# A nanobody against a Bacillaceae thioredoxin domain-containing protein

The nanobody covered two helical stretches and the adjoining loops of its target, a thioredoxin domain-containing protein from Bacillaceae. This surface combined a hydrophobic patch with a rim of charged side chains. All structures and outcomes described here were computed, from predicted complexes assessed at the interface, and none was measured.

Target sequence: MNNQTTINKAIYTFTPLCGTCQLAGKMLDIAKEVLPNASLEKVNLNYAKELAEEYQIQSVPCLILIKDNQPIEKIYAFHSVPYLVDQLKRITE

Starting nanobody: QVQLVESGGGLVQAGGSLRLSCAASESISSLFAIGWFRQAPGPEREFVATIFIASGKTYYRNSVKGRFTISRDNAKNTVYLQMNNMKPEDTAVYYCAAIKLDARDPVTFTKYWGQGTQVTVSS

The predicted pose of the binder on its target:
């Protein structure tokens, strides 16, 4: 068991049939360009059902913020690129 | 193709002030966001400040909040970084960067970088 790494990252969950996920994902791409040091992983939830159960994901798109190995927030409303930059800062600095 | 040219770097004493300029080759009103990054020896480029052009909303790295201010002058196609109460850890090459959205597909974007300007803070 590897316990040596403290994990700070954002996990963006989507599915291919999700009508709003393309826009949400692209908004995150722009936010990541503003904060390139932010750790962001994109996960197709069709292949990660265990993740959906673990974090109790209710719908897609969902952005999960993880700080110090703990989920600190699940975000379903993406609002704007500036909003997403603010959220990514929480797990980057 | 957007070109960005930084100026205003130099040597400053700790506690002093310096203002960087980033001149854009086209109207900054056509840009989505423009901001500043810095790179000291060793670490990767780190975010310093950005301004979202349409809203005017600004973001700052936590360590520079209250000391640095990003602003713009649309008439001069220029973005500024006013750096006050400077510290030796602010020593870096400062880069201007801009994000422009594709006019045909506004979720497609291009990022542009300037060449950088050296800022050195002596203790």
């Amino acid at each position: 068991m590897n316990n040596q790494t403290t994990i700070n990252k954002a996990i963006y969950t989507f599915t291919p049939l999700c009508g709003t996920c393309q826009l949400a994902g692209k908004m995150l791409d722009i936010a990541k360009e503003v904060l390139p040091n932010a750790s962001l992983e994109k996960v197709n939830l069709n292949y990660a059902k265990e993740l959906a159960e673990e974090y109790q994901i209710q719908s897609v798109p969902c952005l999960i913020l993880i700080k110090d190995n703990q989920p600190i927030e699940k975000i379903y409303a993406f609002h704007s690129v500036p909003y997403l930059v603010d959220q990514l800062k929480r797990i980057t600095e | 193709q957007v070109q960005l040219v930084e100026s205003g770097g130099g040597l400053v004493q700790a506690g002093g002030s310096l203002r960087l300029s980033c001149a854009a080759s086209e109207s900054i009103s056509s840009l989505f966001a423009i901001g500043w990054f810095r790179q000291a020896p060793g670490p990767e480029r780190e975010f310093v400040a950005t301004i979202f052009i349409a809203s005017g909303k600004t973001y700052y790295r936590n360590s520079v909040k209250g000391r640095f201010t990003i602003s713009r002058d649309n008439a001069k196609n220029t973005v500024y970084l006013q750096m006050n109460n400077m510290k030796p850890e602010d020593t870096a090459v400062y880069y201007c960067a801009a994000i422009k959205l594709d006019a045909r597909d506004p979720v497609t974007f291009t990022k542009y970088w300037g060449q950088g300007t050296q800022v050195t803070v002596s203790s």

Residues are numbered sequentially along each chain, without an antibody numbering scheme. The target's I30, V34, V81, P82 and V85 formed the patch, with K26, D29, E33, D86 and K89 around it. Each round was compared with the baseline, the best design up to that point.

## CDR3 and the helix bearing E33

The first round, F109→Y in the binder's CDR3, was predicted to strengthen binding. The phenylalanine had rested against the target's D29, I30 and E33. Tyrosine gave up D29, kept the other two and added a hydrogen bond to E33. Its hydroxyl probably suited this boundary between hydrophobic and acidic surface. Y109 entered the baseline.

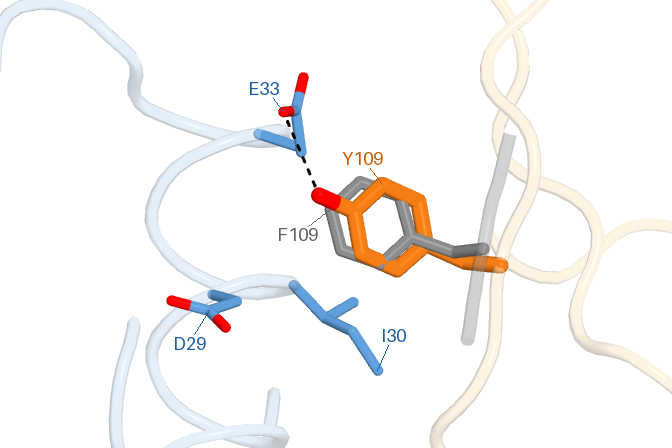
F109→Y beside the target's D29, I30 and E33, with the old side chain gray, the new one orange and target residues blue. These views use one predicted model apiece and draw its polar contacts as dashes; the description keeps to bonds found in a majority of the models.

Introducing V107→D, also in CDR3, lowered predicted binding. Valine had lain against the target's L23 and K26, whereas aspartate held no lasting contact. No salt bridge to K26 appeared, so the replacement seemed to surrender nonpolar contact for nothing. V107 stayed.

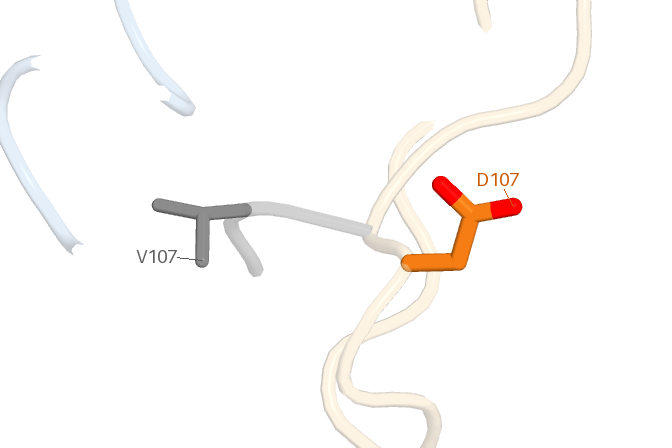
V107→D, with the old binder laid onto the new pose and no target residue close enough to draw.

## CDR2 and CDR3 across both helices

The K57→V mutant, altered in CDR2, was expected to bind much less avidly than the baseline. Lysine had formed a salt bridge with the target's D86, and valine found no stable partner. The pose shifted: the binder's F32 moved from I30 to V34 and V85, while its F47 moved from L35 to P36 and lost a backbone hydrogen bond to the target's N37. The salt bridge may have helped hold the nanobody in register, and K57 was kept.

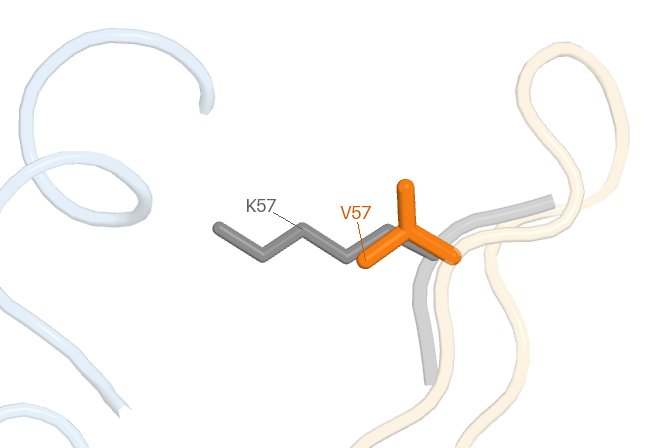
K57→V, with the old binder laid onto the new pose and no target residue within drawing range.

With F52→E/I99→H, predicted binding weakened sharply. In CDR2, F52 had covered the target's V34, P82 and V85, and in CDR3, I99 had touched E33 and V34. The variant could not be placed reliably on the target. Putting polar groups against the hydrophobic patch was a plausible cause, but the two effects could not be separated. Neither replacement was retained.

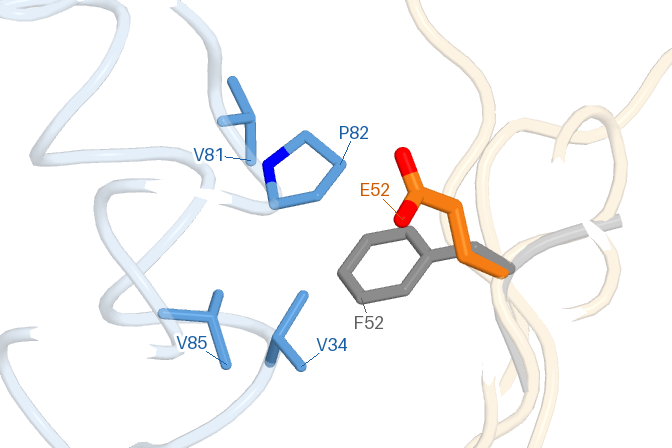
F52→E near the target's V34, V81, P82 and V85, with the variant laid onto the earlier design's pose.

The pair I99→M/V107→P within CDR3 strongly disfavored binding in the model. It altered the residues facing the target's E33 and V34 on one side and L23 and K26 on the other. Again no trustworthy binding mode emerged, leaving no new contacts to explain the result. The baseline stood.

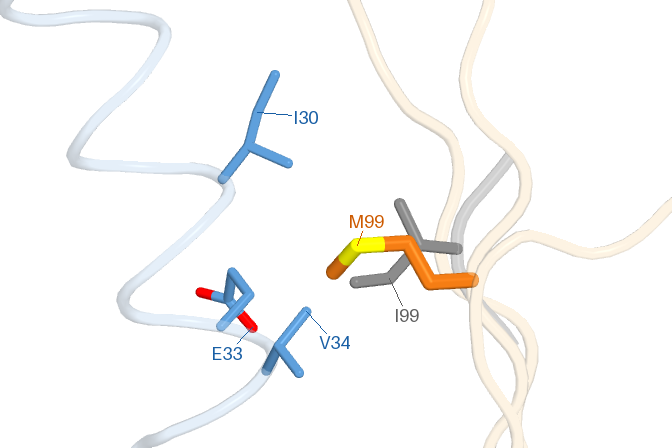
I99→M beside the target's I30, E33 and V34.

As a variant of the baseline, V107→P alone was a weaker predicted binder and was dropped. Proline kept the contact with the target's L23 but lost K26, and its ring may also have constrained the loop. The loss was smaller than in the previous round, suggesting that M99 had added to the damage, by itself or together with proline.

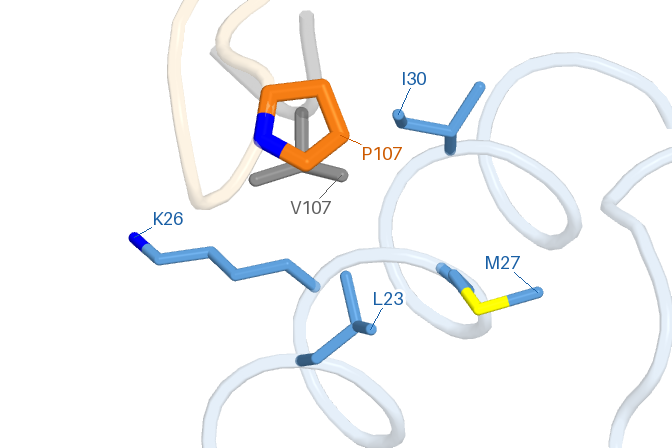
V107→P near the target's L23, K26, M27 and I30.

The predicted consequence of Y59→I in CDR2 was greatly strengthened binding. Tyrosine had touched the target's V85 and D86 and hydrogen-bonded to D86 and the backbone of P82. Isoleucine made neither bond and lay against V85 and K89. The binder's K57 gained contact with P82, although F47 lost its backbone bond to the target's N37. A compact aliphatic group apparently fitted this helix better and left room for K57. I59 was carried forward.

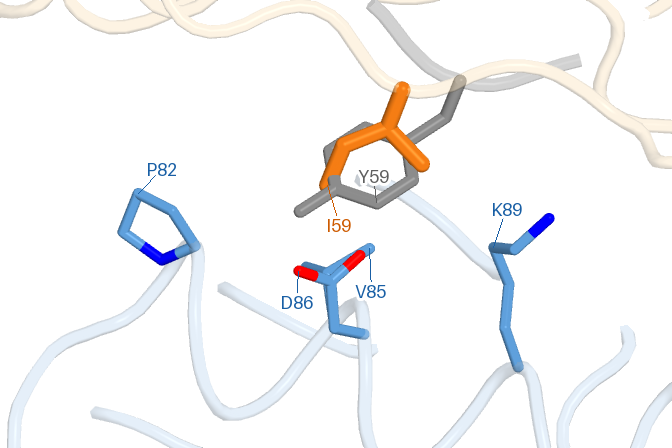
Y59→I against the target's P82, V85, D86 and K89.

## CDR1 and CDR3 around V34

Introducing A33→F/I99→L raised predicted binding. The binder's A33, in CDR1, had made no consistent contact, but phenylalanine reached the target's E33 and V34. Leucine at 99 kept E33 and exchanged V34 for I30. The binder's F37 and F47 also gained V34 while T50 lost it, and F52 traded V85 for V81. Fuller burial of V34 could explain the gain, though neither replacement could be credited alone. Both joined the baseline.

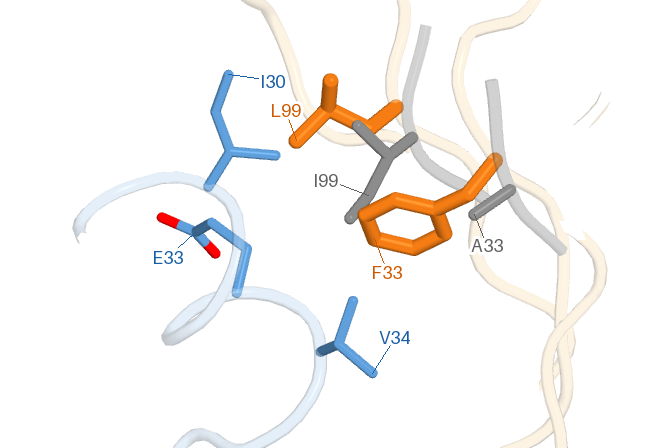
A33→F/I99→L around the target's I30, E33 and V34.

## CDR2 over P82, and the CDR3 edge

The F52→I/V107→Y mutant was expected to bind far less avidly than the baseline. F52 had spanned the target's V34, V81 and P82, whereas isoleucine maintained no contact. The binder's K57 also lost P82, and I59 lost V85. At 107, valine by now only grazed the target's K26, and tyrosine did no more. The contacts pointed toward position 52, without isolating it. The pair was discarded.

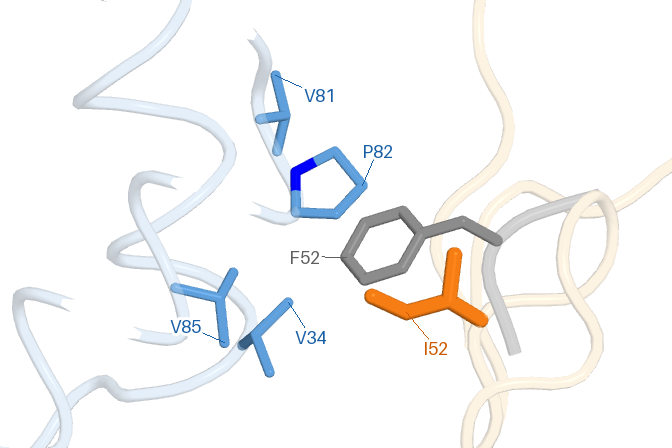
F52→I near the target's V34, V81, P82 and V85.

With the reversion I59→Y, computed binding weakened greatly. In this baseline, isoleucine touched the target's P82, V85 and K89. Tyrosine recovered its hydrogen bonds to D86 and the P82 backbone, and the binder's T50 regained V34, but the K89 contact disappeared and K57 came away from P82. Fit seemed to matter more here than hydrogen bonding. I59 remained.

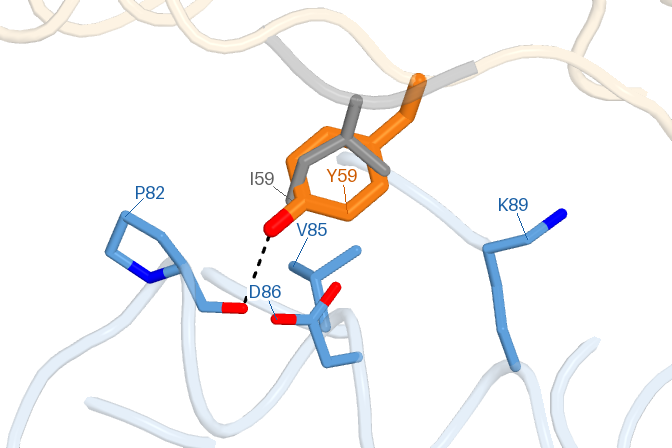
I59→Y beside the target's P82, V85, D86 and K89.

F52→I by itself strongly disfavored predicted binding. Isoleucine reached only the target's P82, losing V34 and V81, and a new contact between the binder's T50 and V34 did not compensate. This replacement was thus sufficient for a large loss without Y107. The broad ring probably bridged the two helices in a way that a branched chain could not, and F52 was kept.

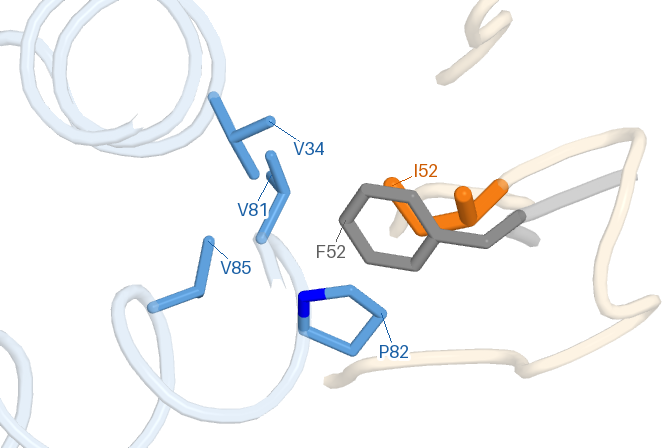
F52→I facing the target's V34, V81, P82 and V85.

## CDR1 beside I30 and V81

As a variant of the baseline, F32→V in CDR1 was predicted to be about equally effective. Phenylalanine had leaned on the target's I30 and V81, while valine merely brushed I30. Those contacts apparently contributed little. With no clear gain, F32 stayed.

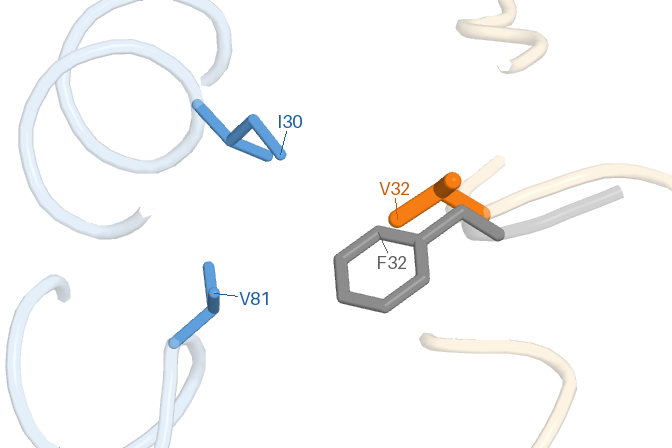
F32→V near the target's I30 and V81.

The modelled consequence of F32→K was roughly preserved binding. Lysine kept contact with the target's V81 and lost I30. Tolerance of both a small residue and a charged one suggested a partly exposed position, where an amino group could remain in water. The baseline was unchanged.

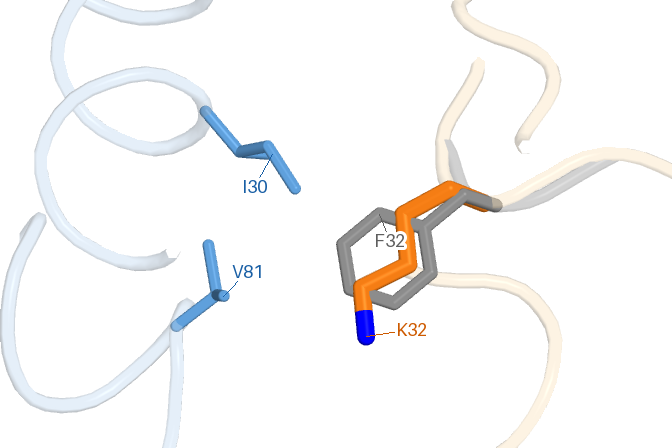
F32→K near the target's I30 and V81.

## The CDRs along the hydrophobic patch

Introducing I59→F lowered predicted binding. Phenylalanine kept the target's P82 and V85 but touched D86 in place of K89. The binder's T50 gained V34 and F52 gained V85, yet K57 again lost P82. Both aromatic residues tried at 59 shared that loss, which suggested that a ring crowded the neighboring lysine even without a hydroxyl. I59 was retained.

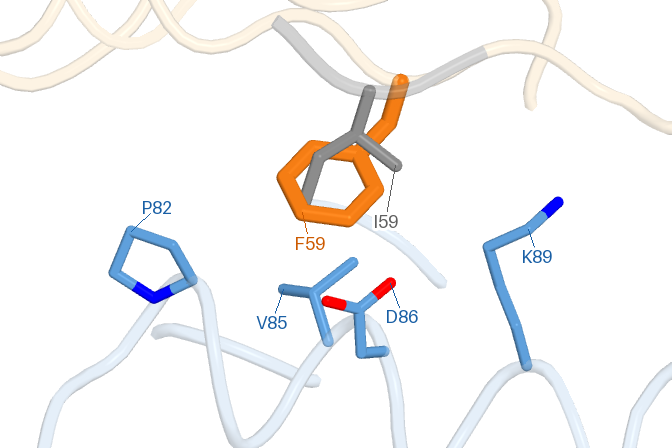
I59→F against the target's P82, V85, D86 and K89.

The F32→L/Y109→V mutant was expected to bind less avidly than the baseline. Leucine at 32 kept the target's I30 but lost V81. Valine at 109 only skimmed I30 and lost tyrosine's packing and hydrogen bond with E33. Given the tolerance seen at 32, position 109 was the likelier cause, although Y109→V was not tried alone. Neither replacement was adopted.

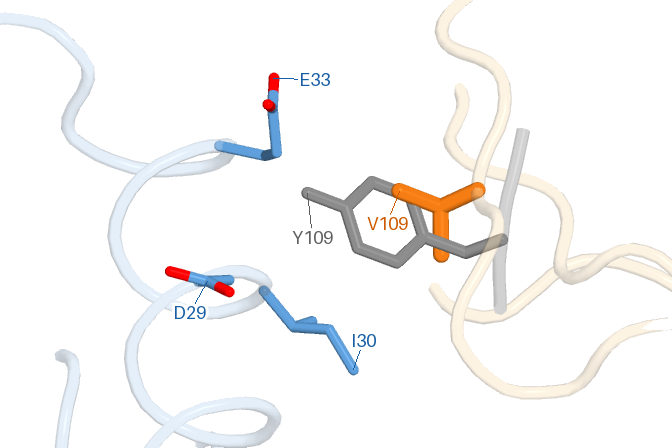
Y109→V near the target's D29, I30 and E33.

With F52→V, predicted binding weakened severely. Like isoleucine on its own, valine touched the target's P82 but no longer reached V34 or V81. Hydrophobicity without the ring's reach again appeared insufficient, and F52 stayed.

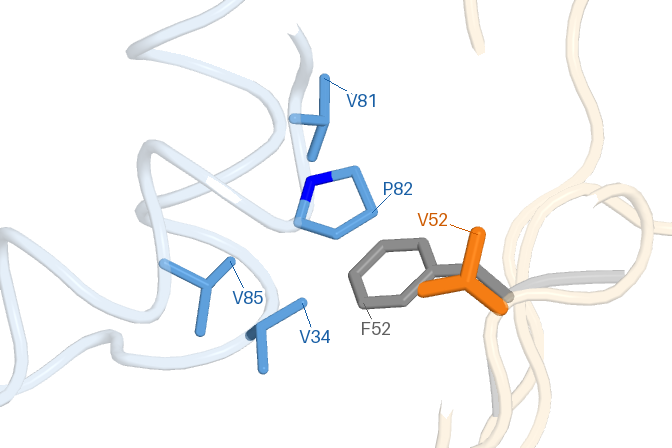
F52→V facing the target's V34, V81, P82 and V85.

## The whole interface

The best design carried A33→F/Y59→I/I99→L/F109→Y. It was predicted to bind far better than the starting nanobody, with a confidently modelled interface.

Final nanobody: QVQLVESGGGLVQAGGSLRLSCAASESISSLFFIGWFRQAPGPEREFVATIFIASGKTIYRNSVKGRFTISRDNAKNTVYLQMNNMKPEDTAVYYCAALKLDARDPVTYTKYWGQGTQVTVSS

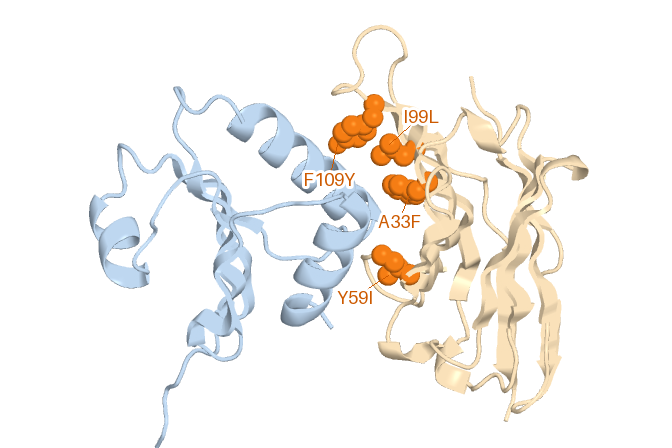
The final complex, with the target pale blue, the binder pale orange and side chains that differ from the start shown as orange spheres.

The predictions favored broad hydrophobic cover over the target's V34, V81 and P82. On the binder, this meant phenylalanine at 52, supported around V34 by F33 and the framework's F37 and F47. F33 was favored together with L99, which faced the target's I30 and E33. At 59, aliphatic isoleucine best suited the target's P82, V85 and K89.

At the rim, the predictions favored K57 paired with the target's D86, and Y109 hydrogen-bonded to E33. The binder's K111 also formed a salt bridge with E33, its Y60 backbone bonded to K89, and its N62 bonded to K89 and E93, although these positions were never varied. Position 32 tolerated valine and lysine.

The models argued against shrinking the binder's F52, placing an aromatic ring at 59, removing lysine from 57, or putting aspartate or proline at 107. Polar replacements at 52 and 99, methionine at 99 and valine at 109 also appeared in weaker predicted binders, but were tested only in pairs.